Designing a minibinder against a bacterial Rrf2 family regulator

The target is a bacterial Rrf2 family transcriptional regulator.

Target sequence: MQLLASEEYGLRCLLRVASAPDAAPIAISAIARAEGLSPEYTAKLMRELRLGGLVASVRGAEGGYRLARPAREISVWSALRVLGGEFFPERFCACHGGQREHCVRASDCSIRALWRTLERALQATLERISLEDLRRDERAMRAWLDPITLLPTETQLEAR

Starting binder sequence: REKPENLLFYAQPDQLDEDDAVFDEFDAKNPELVARMKIDEDHDEFSKAMYQFFSEKYKELFA

This is the structural model for those sequences.
Amino acid sequence: MQLLASEEYGLRCLLRVASAPDAAPIAISAIARAEGLSPEYTAKLMRELRLGGLVASVRGAEGGYRLARPAREISVWSALRVLGGEFFPERFCACHGGQREHCVRASDCSIRALWRTLERALQATLERISLEDLRRDERAMRAWLDPITLLPTETQLEAR
Amino acid sequence: REKPENLLFYAQPDQLDEDDAVFDEFDAKNPELVARMKIDEDHDEFSKAMYQFFSEKYKELFA
Repeated sequence: MQLLASEEYGLRCLLRVASAPDAAPIAISAIARAEGLSPEYTAKLMRELRLGGLVASVRGAEGGYRLARPAREISVWSALRVLGGEFFPERFCACHGGQREHCVRASDCSIRALWRTLERALQATLERISLEDLRRDERAMRAWLDPITLLPTETQLEAR
Repeated sequence: REKPENLLFYAQPDQLDEDDAVFDEFDAKNPELVARMKIDEDHDEFSKAMYQFFSEKYKELFA
């Protein structure tokens, strides 16, 4: 599994917008500077977020971008869908036929069932995490995530 | 003089239709760069291409 650069940087840009004091609009130049990105790359990411309905532009000298809806109503799953698309896209099997036009397993594939199951698990987890939840520091975020994912803690794993 | 931040002020609402058309044209003419910007950690090539394209289009739109 691979995290796309646009997903990482786009989510950081979105979180920067969500963290603006008093929900004030934030300019592309300010986002880019804060996240260590070029203004051009930031502009492209912000346009994708706007077209996806996650941010809205604001006119004027004090303008920029603000969230289109409250941070607690923006799931991480929905943001990643806007920024990078799907974990297991509908066309994946059609693009992986090898030397054949169609995958030889297209009618009955246990591997596809595995990927679909992992996609559902990922979606179920990330739909429970909002942009507001990401405003925690790393230690608090990890502690909050453990019961959501039902993962064993490092202490439980080390005891084995 | 012409700074990337000045070009990115196109996000002002009174220019959004023109800006979206310029983005769509950039994407259509640079599909490999757009695909790589989603993957690559280094976006310098993308940034230079976008700056040059918008600079030229800005002259045409507002000359």

Every structure and every change in binding described here is a computer prediction, with nothing measured in the lab.

Is the first candidate, P4K/Q12M, bad news for binding? No, it is predicted to be neither good nor bad. Binder Pro4, in the first helix, and Gln12, in the following loop, have no consistent contact with the target, and neither do their replacements. The starting design remains the incumbent, the best design so far and the one on which the next candidate is built.

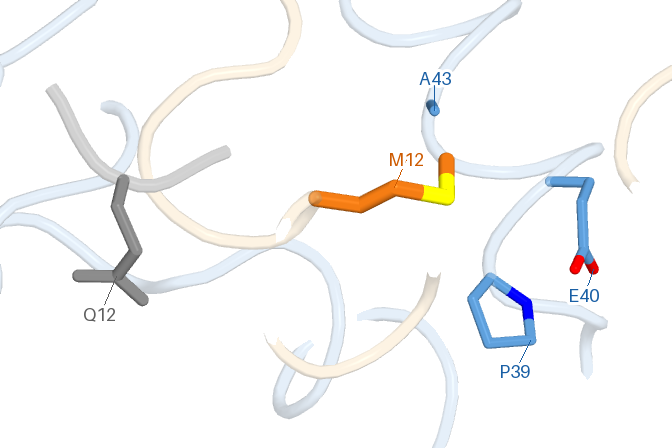
Q12M near target Pro39, Glu40 and Ala43, with the old binder laid onto the new pose, the old side chain gray, the new one orange and target residues blue. Here and below, any dashes link polar atoms that lie close in one sampled model; a bond that most other predictions lack is treated as absent in the text.

True or false: I39N/M50Y and the incumbent bind about equally? True, as modelled. In the binder's fourth helix, Met50 rests against target Glu40, and the larger tyrosine also reaches target Lys44. Binder Phe23 meanwhile loses its contact with that lysine, so one contact may simply replace another. Binder position 39 only grazes the target either way, and the incumbent stays.

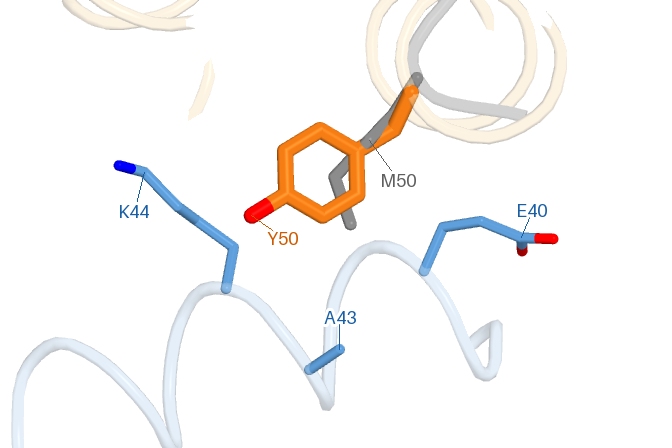
M50Y beside target Glu40, Ala43 and Lys44.

What is the binding verdict on E5R/L8I/F46H? Unfavorable: predicted binding is weaker. Binder Phe46, in the fourth helix, lies against target Tyr41 and Lys44, whereas the smaller, more polar histidine keeps only Lys44. The two substitutions in the first helix make little or no contact, so the lost packing between aromatic rings is the likeliest cause, though it is not tested alone.

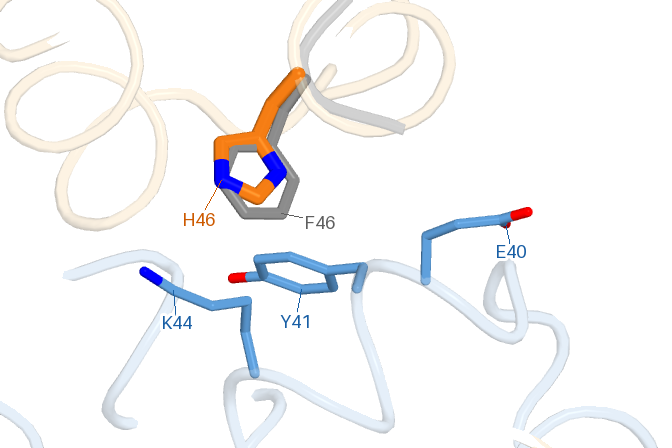
F46H with target Glu40, Tyr41 and Lys44.

Does L8M/P13A/D20E sacrifice binding strength? No, predicted strength is preserved, though the incumbent is not displaced. Binder Asp20, in the second helix, forms salt bridges with target Arg47 and Arg50, and glutamate keeps both, suggesting that these flexible arginines accommodate a longer acid. Binder position 13 trades one glancing contact for another, and position 8 stays clear of the target.

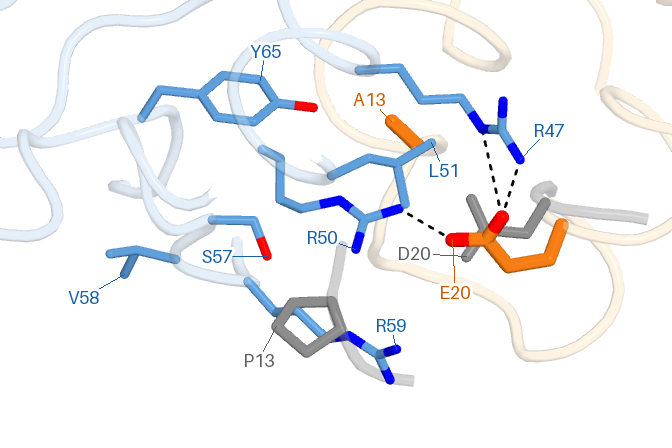
D20E and P13A among target Arg47, Arg50, Ser57, Val58 and Tyr65.

What does D14Y/D40F do to the interaction with the target? It is predicted to loosen it greatly. Binder Asp14 only brushes target Arg59, and binder Asp40, in a loop, only brushes target Ala5. With bulky aromatics replacing both acids, the binder cannot be placed reliably, so no new contacts are available to explain the loss.

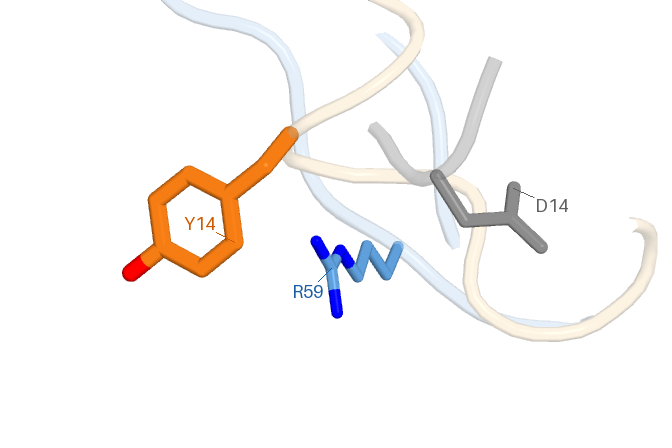
D14Y near target Arg59, with the candidate laid onto the earlier design's pose.

What does A11K/D14E/D27L do to affinity? It reduces the predicted affinity. In the binder's second helix, Asp27 forms a salt bridge with target Lys44 while sitting near the like charge of target Glu48. Leucine removes that repulsion but can only pack against the lysine. Binder Glu14 gains a salt bridge to target Arg59, and binder Lys11 finds no lasting partner, so the bridge lost may matter more than the one gained.

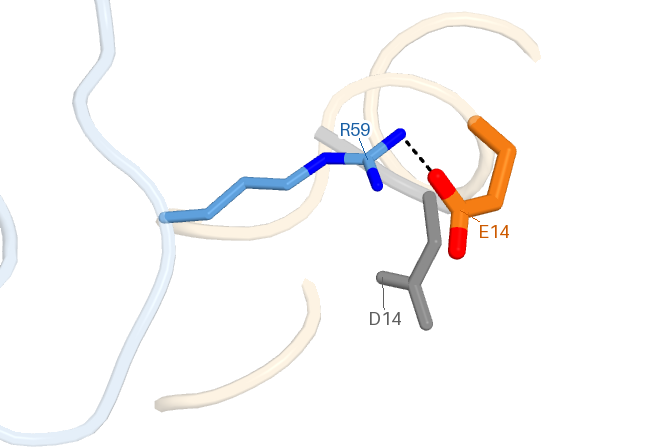
D14E beside target Arg59.

May I ask whether P13G/D24N is bad news for binding? No, the prediction is much the same, and the incumbent stands. Binder Asp24 exchanges its salt bridge with target Arg47 for an asparagine hydrogen bond, which may suffice because binder Asp20 also pairs with that arginine. Glycine at binder position 13 gives up only faint contact with target Ser57 and Val58.

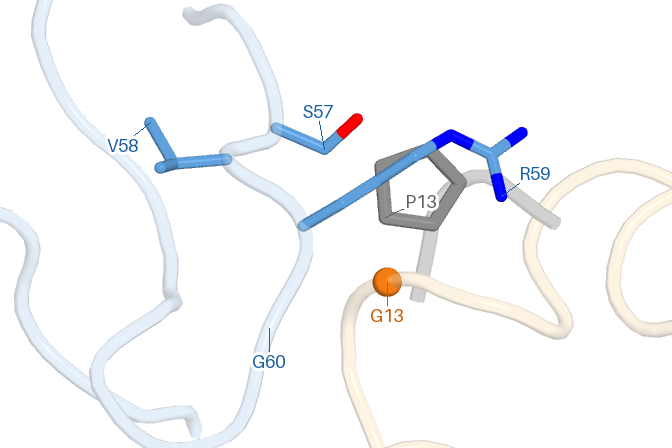
P13G near target Ser57, Val58, Arg59 and Gly60.

Is it true that D14E/L16A/I39L binds about as well as the incumbent? Yes, the two are predicted to be about equal, so the incumbent stays. Alanine at binder position 16 still meets target Arg50, while binder Glu14 and Leu39 make little or no contact. Backbone hydrogen bonds to target Tyr41 and Ser6 disappear, perhaps offset by a new hydrogen bond from binder Asp40 to target Tyr9.

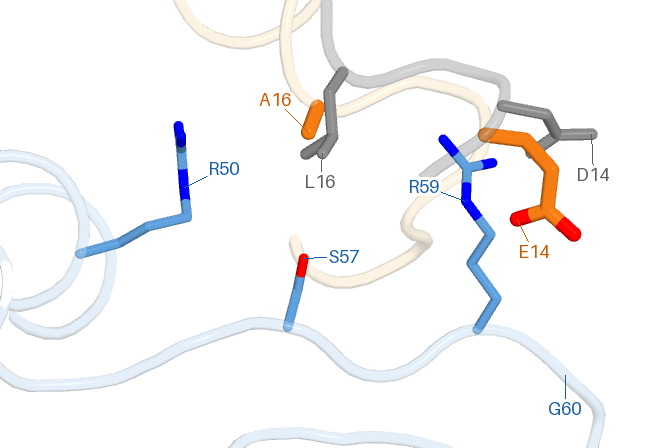
L16A and D14E with target Arg50, Ser57, Arg59 and Gly60.

What is the verdict on M50L/F62Y? Favorable: predicted binding is stronger, and this candidate becomes the incumbent. Both substitutions lie in the binder's fourth helix. Leu50 sits against target Glu40 as methionine did, and position 62 stays off the interface. The less flexible leucine may settle more readily into place, but the contacts neither explain the gain nor show which substitution supplies it.

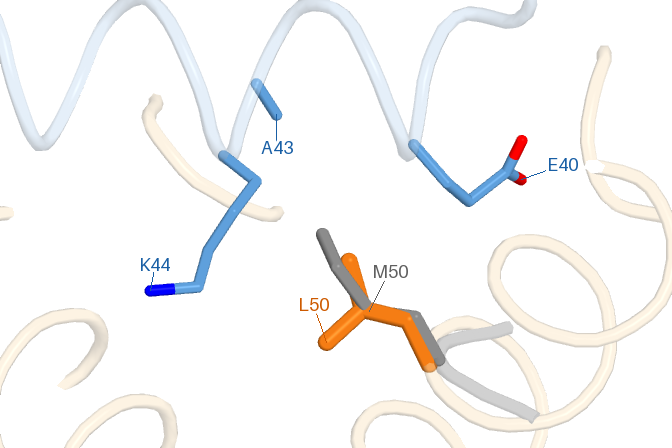
M50L beside target Glu40, Ala43 and Lys44.

Does Y10N/D19V/F23Y sacrifice binding strength? No, predicted strength improves greatly, and all three substitutions pass into the new incumbent. Before the change, binder loop residue Tyr10 hydrogen-bonds to target Glu40 and leans on Ala43; the smaller asparagine lies against target Glu62 instead. Nearby, binder Gln12 gains a hydrogen bond to the backbone of target Gly60, binder Pro13 settles on target Ser57, and binder Asp14 forms a salt bridge with target Arg59.

Binder Tyr23 keeps the phenylalanine's contacts with target Lys44 and Arg47 but not Ala43, and binder Val19 has no stable contact. The closer fit along target residues 57 to 62 plausibly explains the gain, although no single substitution can be credited.

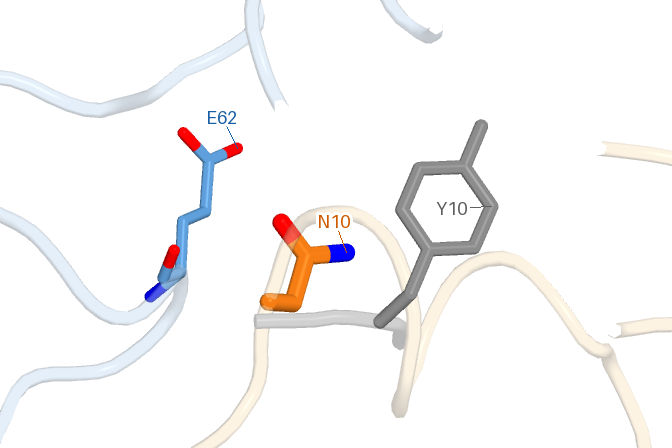
Y10N near target Glu62, with the old binder laid onto the new pose.

How does A11P/E41P/S47L affect the interaction? It loosens the modelled interaction. Binder loop residue Glu41 hydrogen-bonds to target Tyr9, and binder Ser47, in the fourth helix, to target Ser38. Proline and leucine replace those bonds with packing, and binder His43 loses its hydrogen bond to target Tyr41. A new backbone bond from binder Pro11 to target Ser57 apparently cannot make up for these polar contacts.

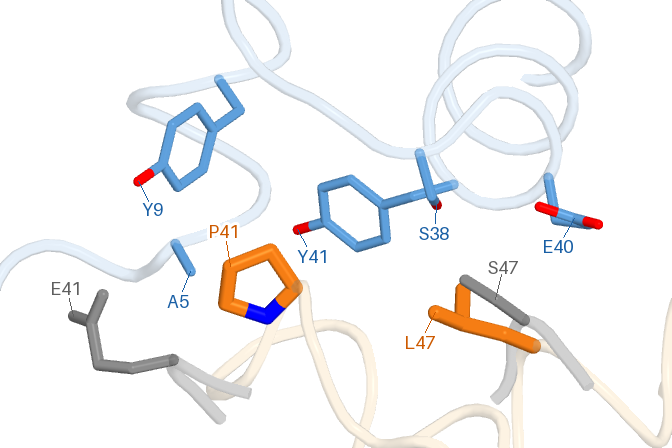
S47L and E41P among target Tyr9, Ser38, Glu40 and Tyr41.

Excuse the basic question, but what does D27E/E41P/S47N do to affinity? It lowers the computed affinity. Binder Glu27 keeps the incumbent's salt bridges to target Lys44 and Arg47, and binder Asn47 keeps the hydrogen bond to target Ser38. Suspicion therefore falls on binder Pro41, which again gives up the bond to target Tyr9 while binder His43 lets go of target Tyr9 and Tyr41. The rigid proline may reshape this loop.

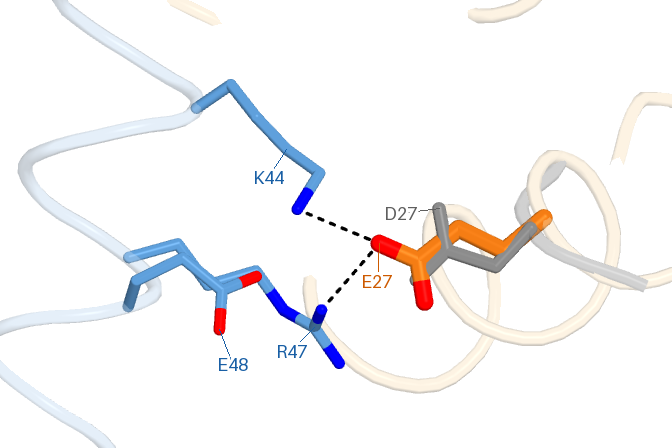
D27E with target Lys44, Arg47 and Glu48.

Is L8F/F9M/A11L bad news for binding? Yes, weaker binding is predicted. In the incumbent's first helix, Phe9 covers target Pro39, Glu40 and Ala43, whereas methionine reaches target Ser29 and Pro39. Binder Phe8 adds contact with target Glu40, and the backbone of binder Leu11 bonds to target Ser57, but losing the broad ring at position 9 may outweigh both.

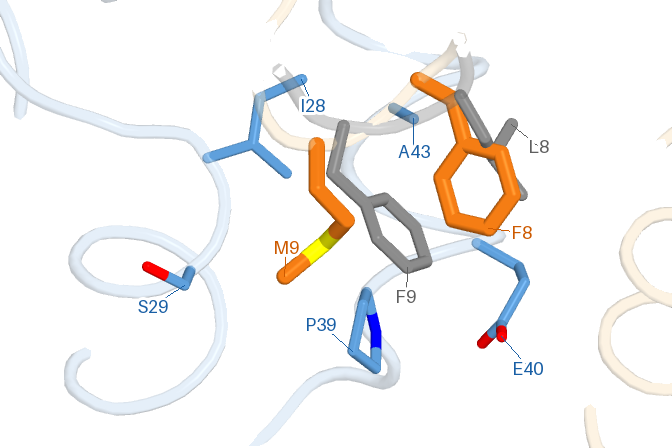
F9M and L8F near target Ser29, Pro39, Glu40 and Ala43.

True or false: F46V/L50M/Y62F and the incumbent bind about equally? False; this candidate is predicted to bind far worse. Valine at binder position 46 hardly reaches target Tyr41 and loses target Lys44, both of which phenylalanine covers. The other two substitutions undo the earlier favorable pair, so the drop probably combines that reversal with the missing ring.

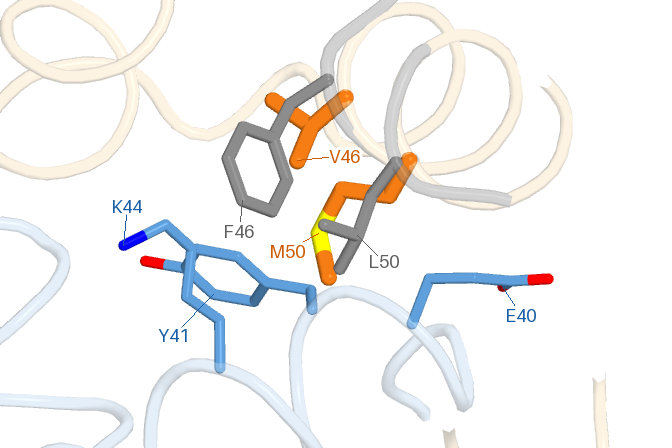
L50M and F46V beside target Glu40, Tyr41 and Lys44.

What is the binding verdict on F9L/D27N/K38H? Unfavorable: binding is expected to weaken. Binder Leu9 keeps only target Pro39, and the neutral Asn27 loses the salt bridges to target Lys44 and Arg47. In the binder's third helix, His38 retains the backbone hydrogen bonds to target Ala5 and Ser6 and adds another bond to Ser6, making the first two substitutions the likelier causes.

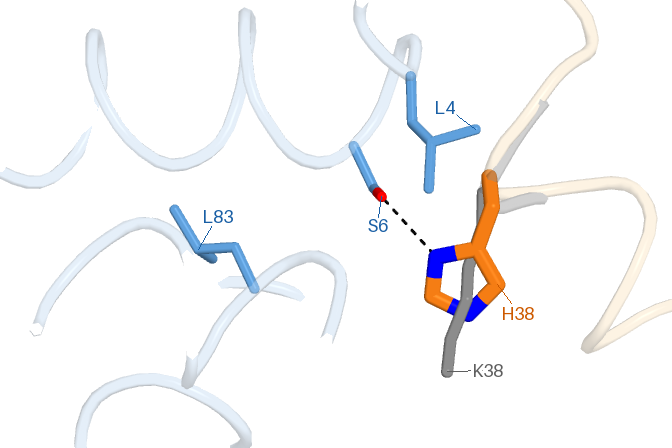
K38H with target Leu4, Ser6 and Leu83.

Does Y23G/F46P/Y51S sacrifice binding strength? Yes, a great deal of predicted strength is lost. Binder Gly23 has no side chain to lay along target Lys44 and Arg47, and binder Pro46 loses hold of target Tyr41 and Lys44, though binder Ser51 still meets target Glu40. Glycine and proline also tend to destabilize helices, so both packing and shape may suffer.

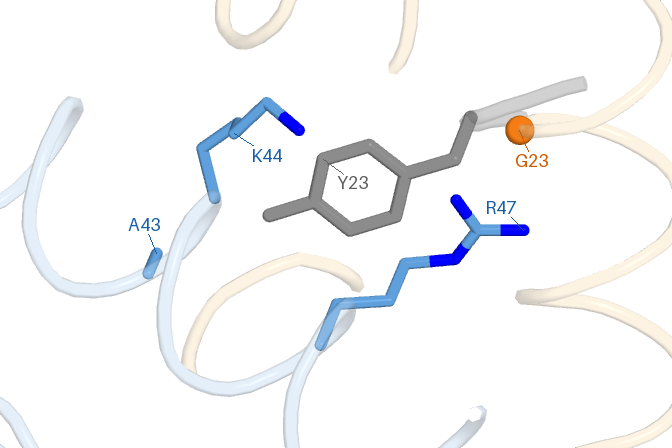
Y23G near target Ala43, Lys44 and Arg47.

What does P13D/Y23F/K38E do to the interaction? It loosens it, according to the prediction. Binder Pro13 fits against target Ser57, Val58 and Arg59, but aspartate only skims that stretch, and the bonds from binder Gln12 and Asp14 to target Gly60 and Arg59 vanish. Binder Phe23 still packs well and binder Glu38 still bonds to target Ala5 and Ser6, which points toward position 13. Its earlier tolerance of alanine and glycine may reflect how little the proline touched in the starting design.

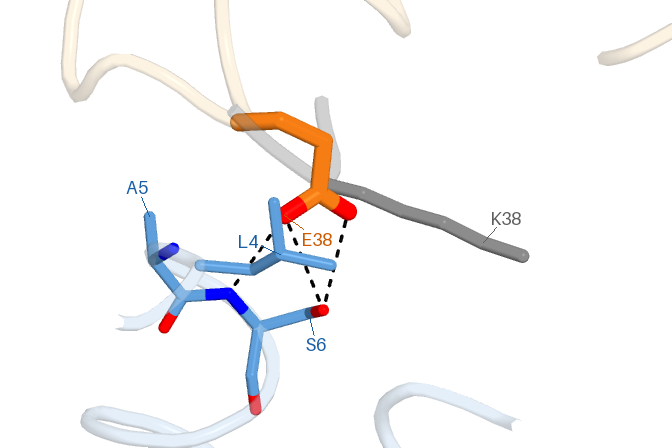
K38E beside target Leu4, Ala5 and Ser6.

What happens to affinity with K38R/E41P? It is predicted to fall. Binder Arg38 makes the same contacts with target Ala5 and Ser6 as lysine. Binder Pro41 adds packing but once more forfeits the hydrogen bond to target Tyr9, and the bond from binder His43 to target Tyr41 goes too. The recurring pattern implicates the proline, though it is never tested alone.

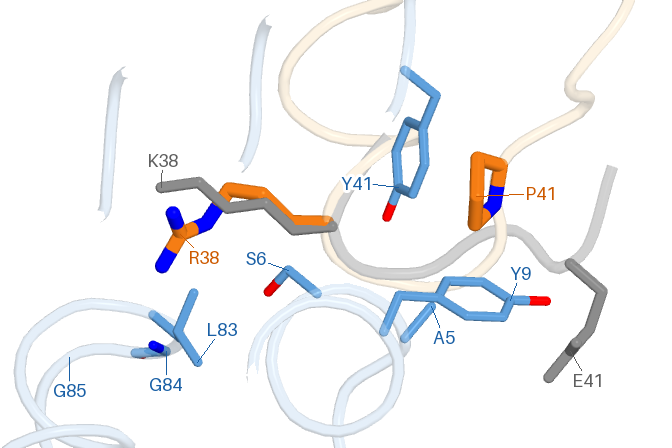
K38R and E41P among target Ala5, Ser6, Tyr9 and Tyr41.

May I ask whether A11R/F46L is bad news for binding? Yes, predicted binding is far weaker. Leucine at binder position 46 keeps target Tyr41 but loses Lys44. Binder Arg11 only grazes target Gly60, while its neighbors Asn10, Gln12 and Pro13 lose contacts with target Glu62, Gly60 and Ser57, respectively. Either site, or both, could account for the drop.

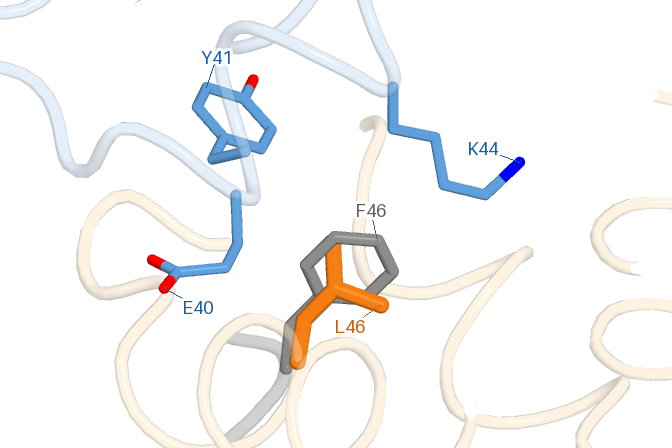
F46L with target Glu40, Tyr41 and Lys44.

Which design is best overall? It is the incumbent carrying Y10N/D19V/F23Y/M50L/F62Y, which is predicted to bind far better than the starting design.

Final binder sequence: REKPENLLFNAQPDQLDEVDAVYDEFDAKNPELVARMKIDEDHDEFSKALYQFFSEKYKELYA

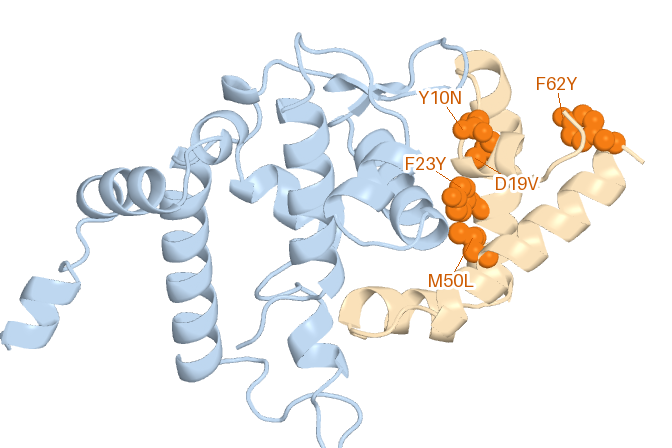
The whole final complex, with the target pale blue, the binder pale orange and the side chains that differ from the start shown as orange spheres.

What does this target want from a binder? Because the substitutions come in groups, the lessons for single positions are inferences. The predictions favor aromatic side chains along the target helix from Pro39 to Arg47. Binder Phe46, spanning target Tyr41 and Lys44, has the strongest case, since every candidate that replaces it fares worse. Binder Phe9 and a ring at position 23 extend that packing, and Leu50 is favored together with Tyr62.

The predictions also favor acids facing the target's basic residues: binder position 27 toward Lys44 and Arg47, position 20 toward Arg47 and Arg50, and position 14 toward Arg59. Position 20 accepts either acid, and position 24 tolerates asparagine. At the edges, the favored design sets binder Asn10, Gln12 and Pro13 against target residues 57 to 62, pairs the backbone of binder Lys38 with target Ala5 and Ser6, and uses binder Glu41, His43 and Ser47 to hydrogen-bond to target Tyr9, Tyr41 and Ser38.

The predictions argue against shrinking the binder's interface rings, neutralizing Asp27, placing proline at position 41, disturbing Ala11 or the packed Pro13, and replacing Asp14 and Asp40 together with aromatics.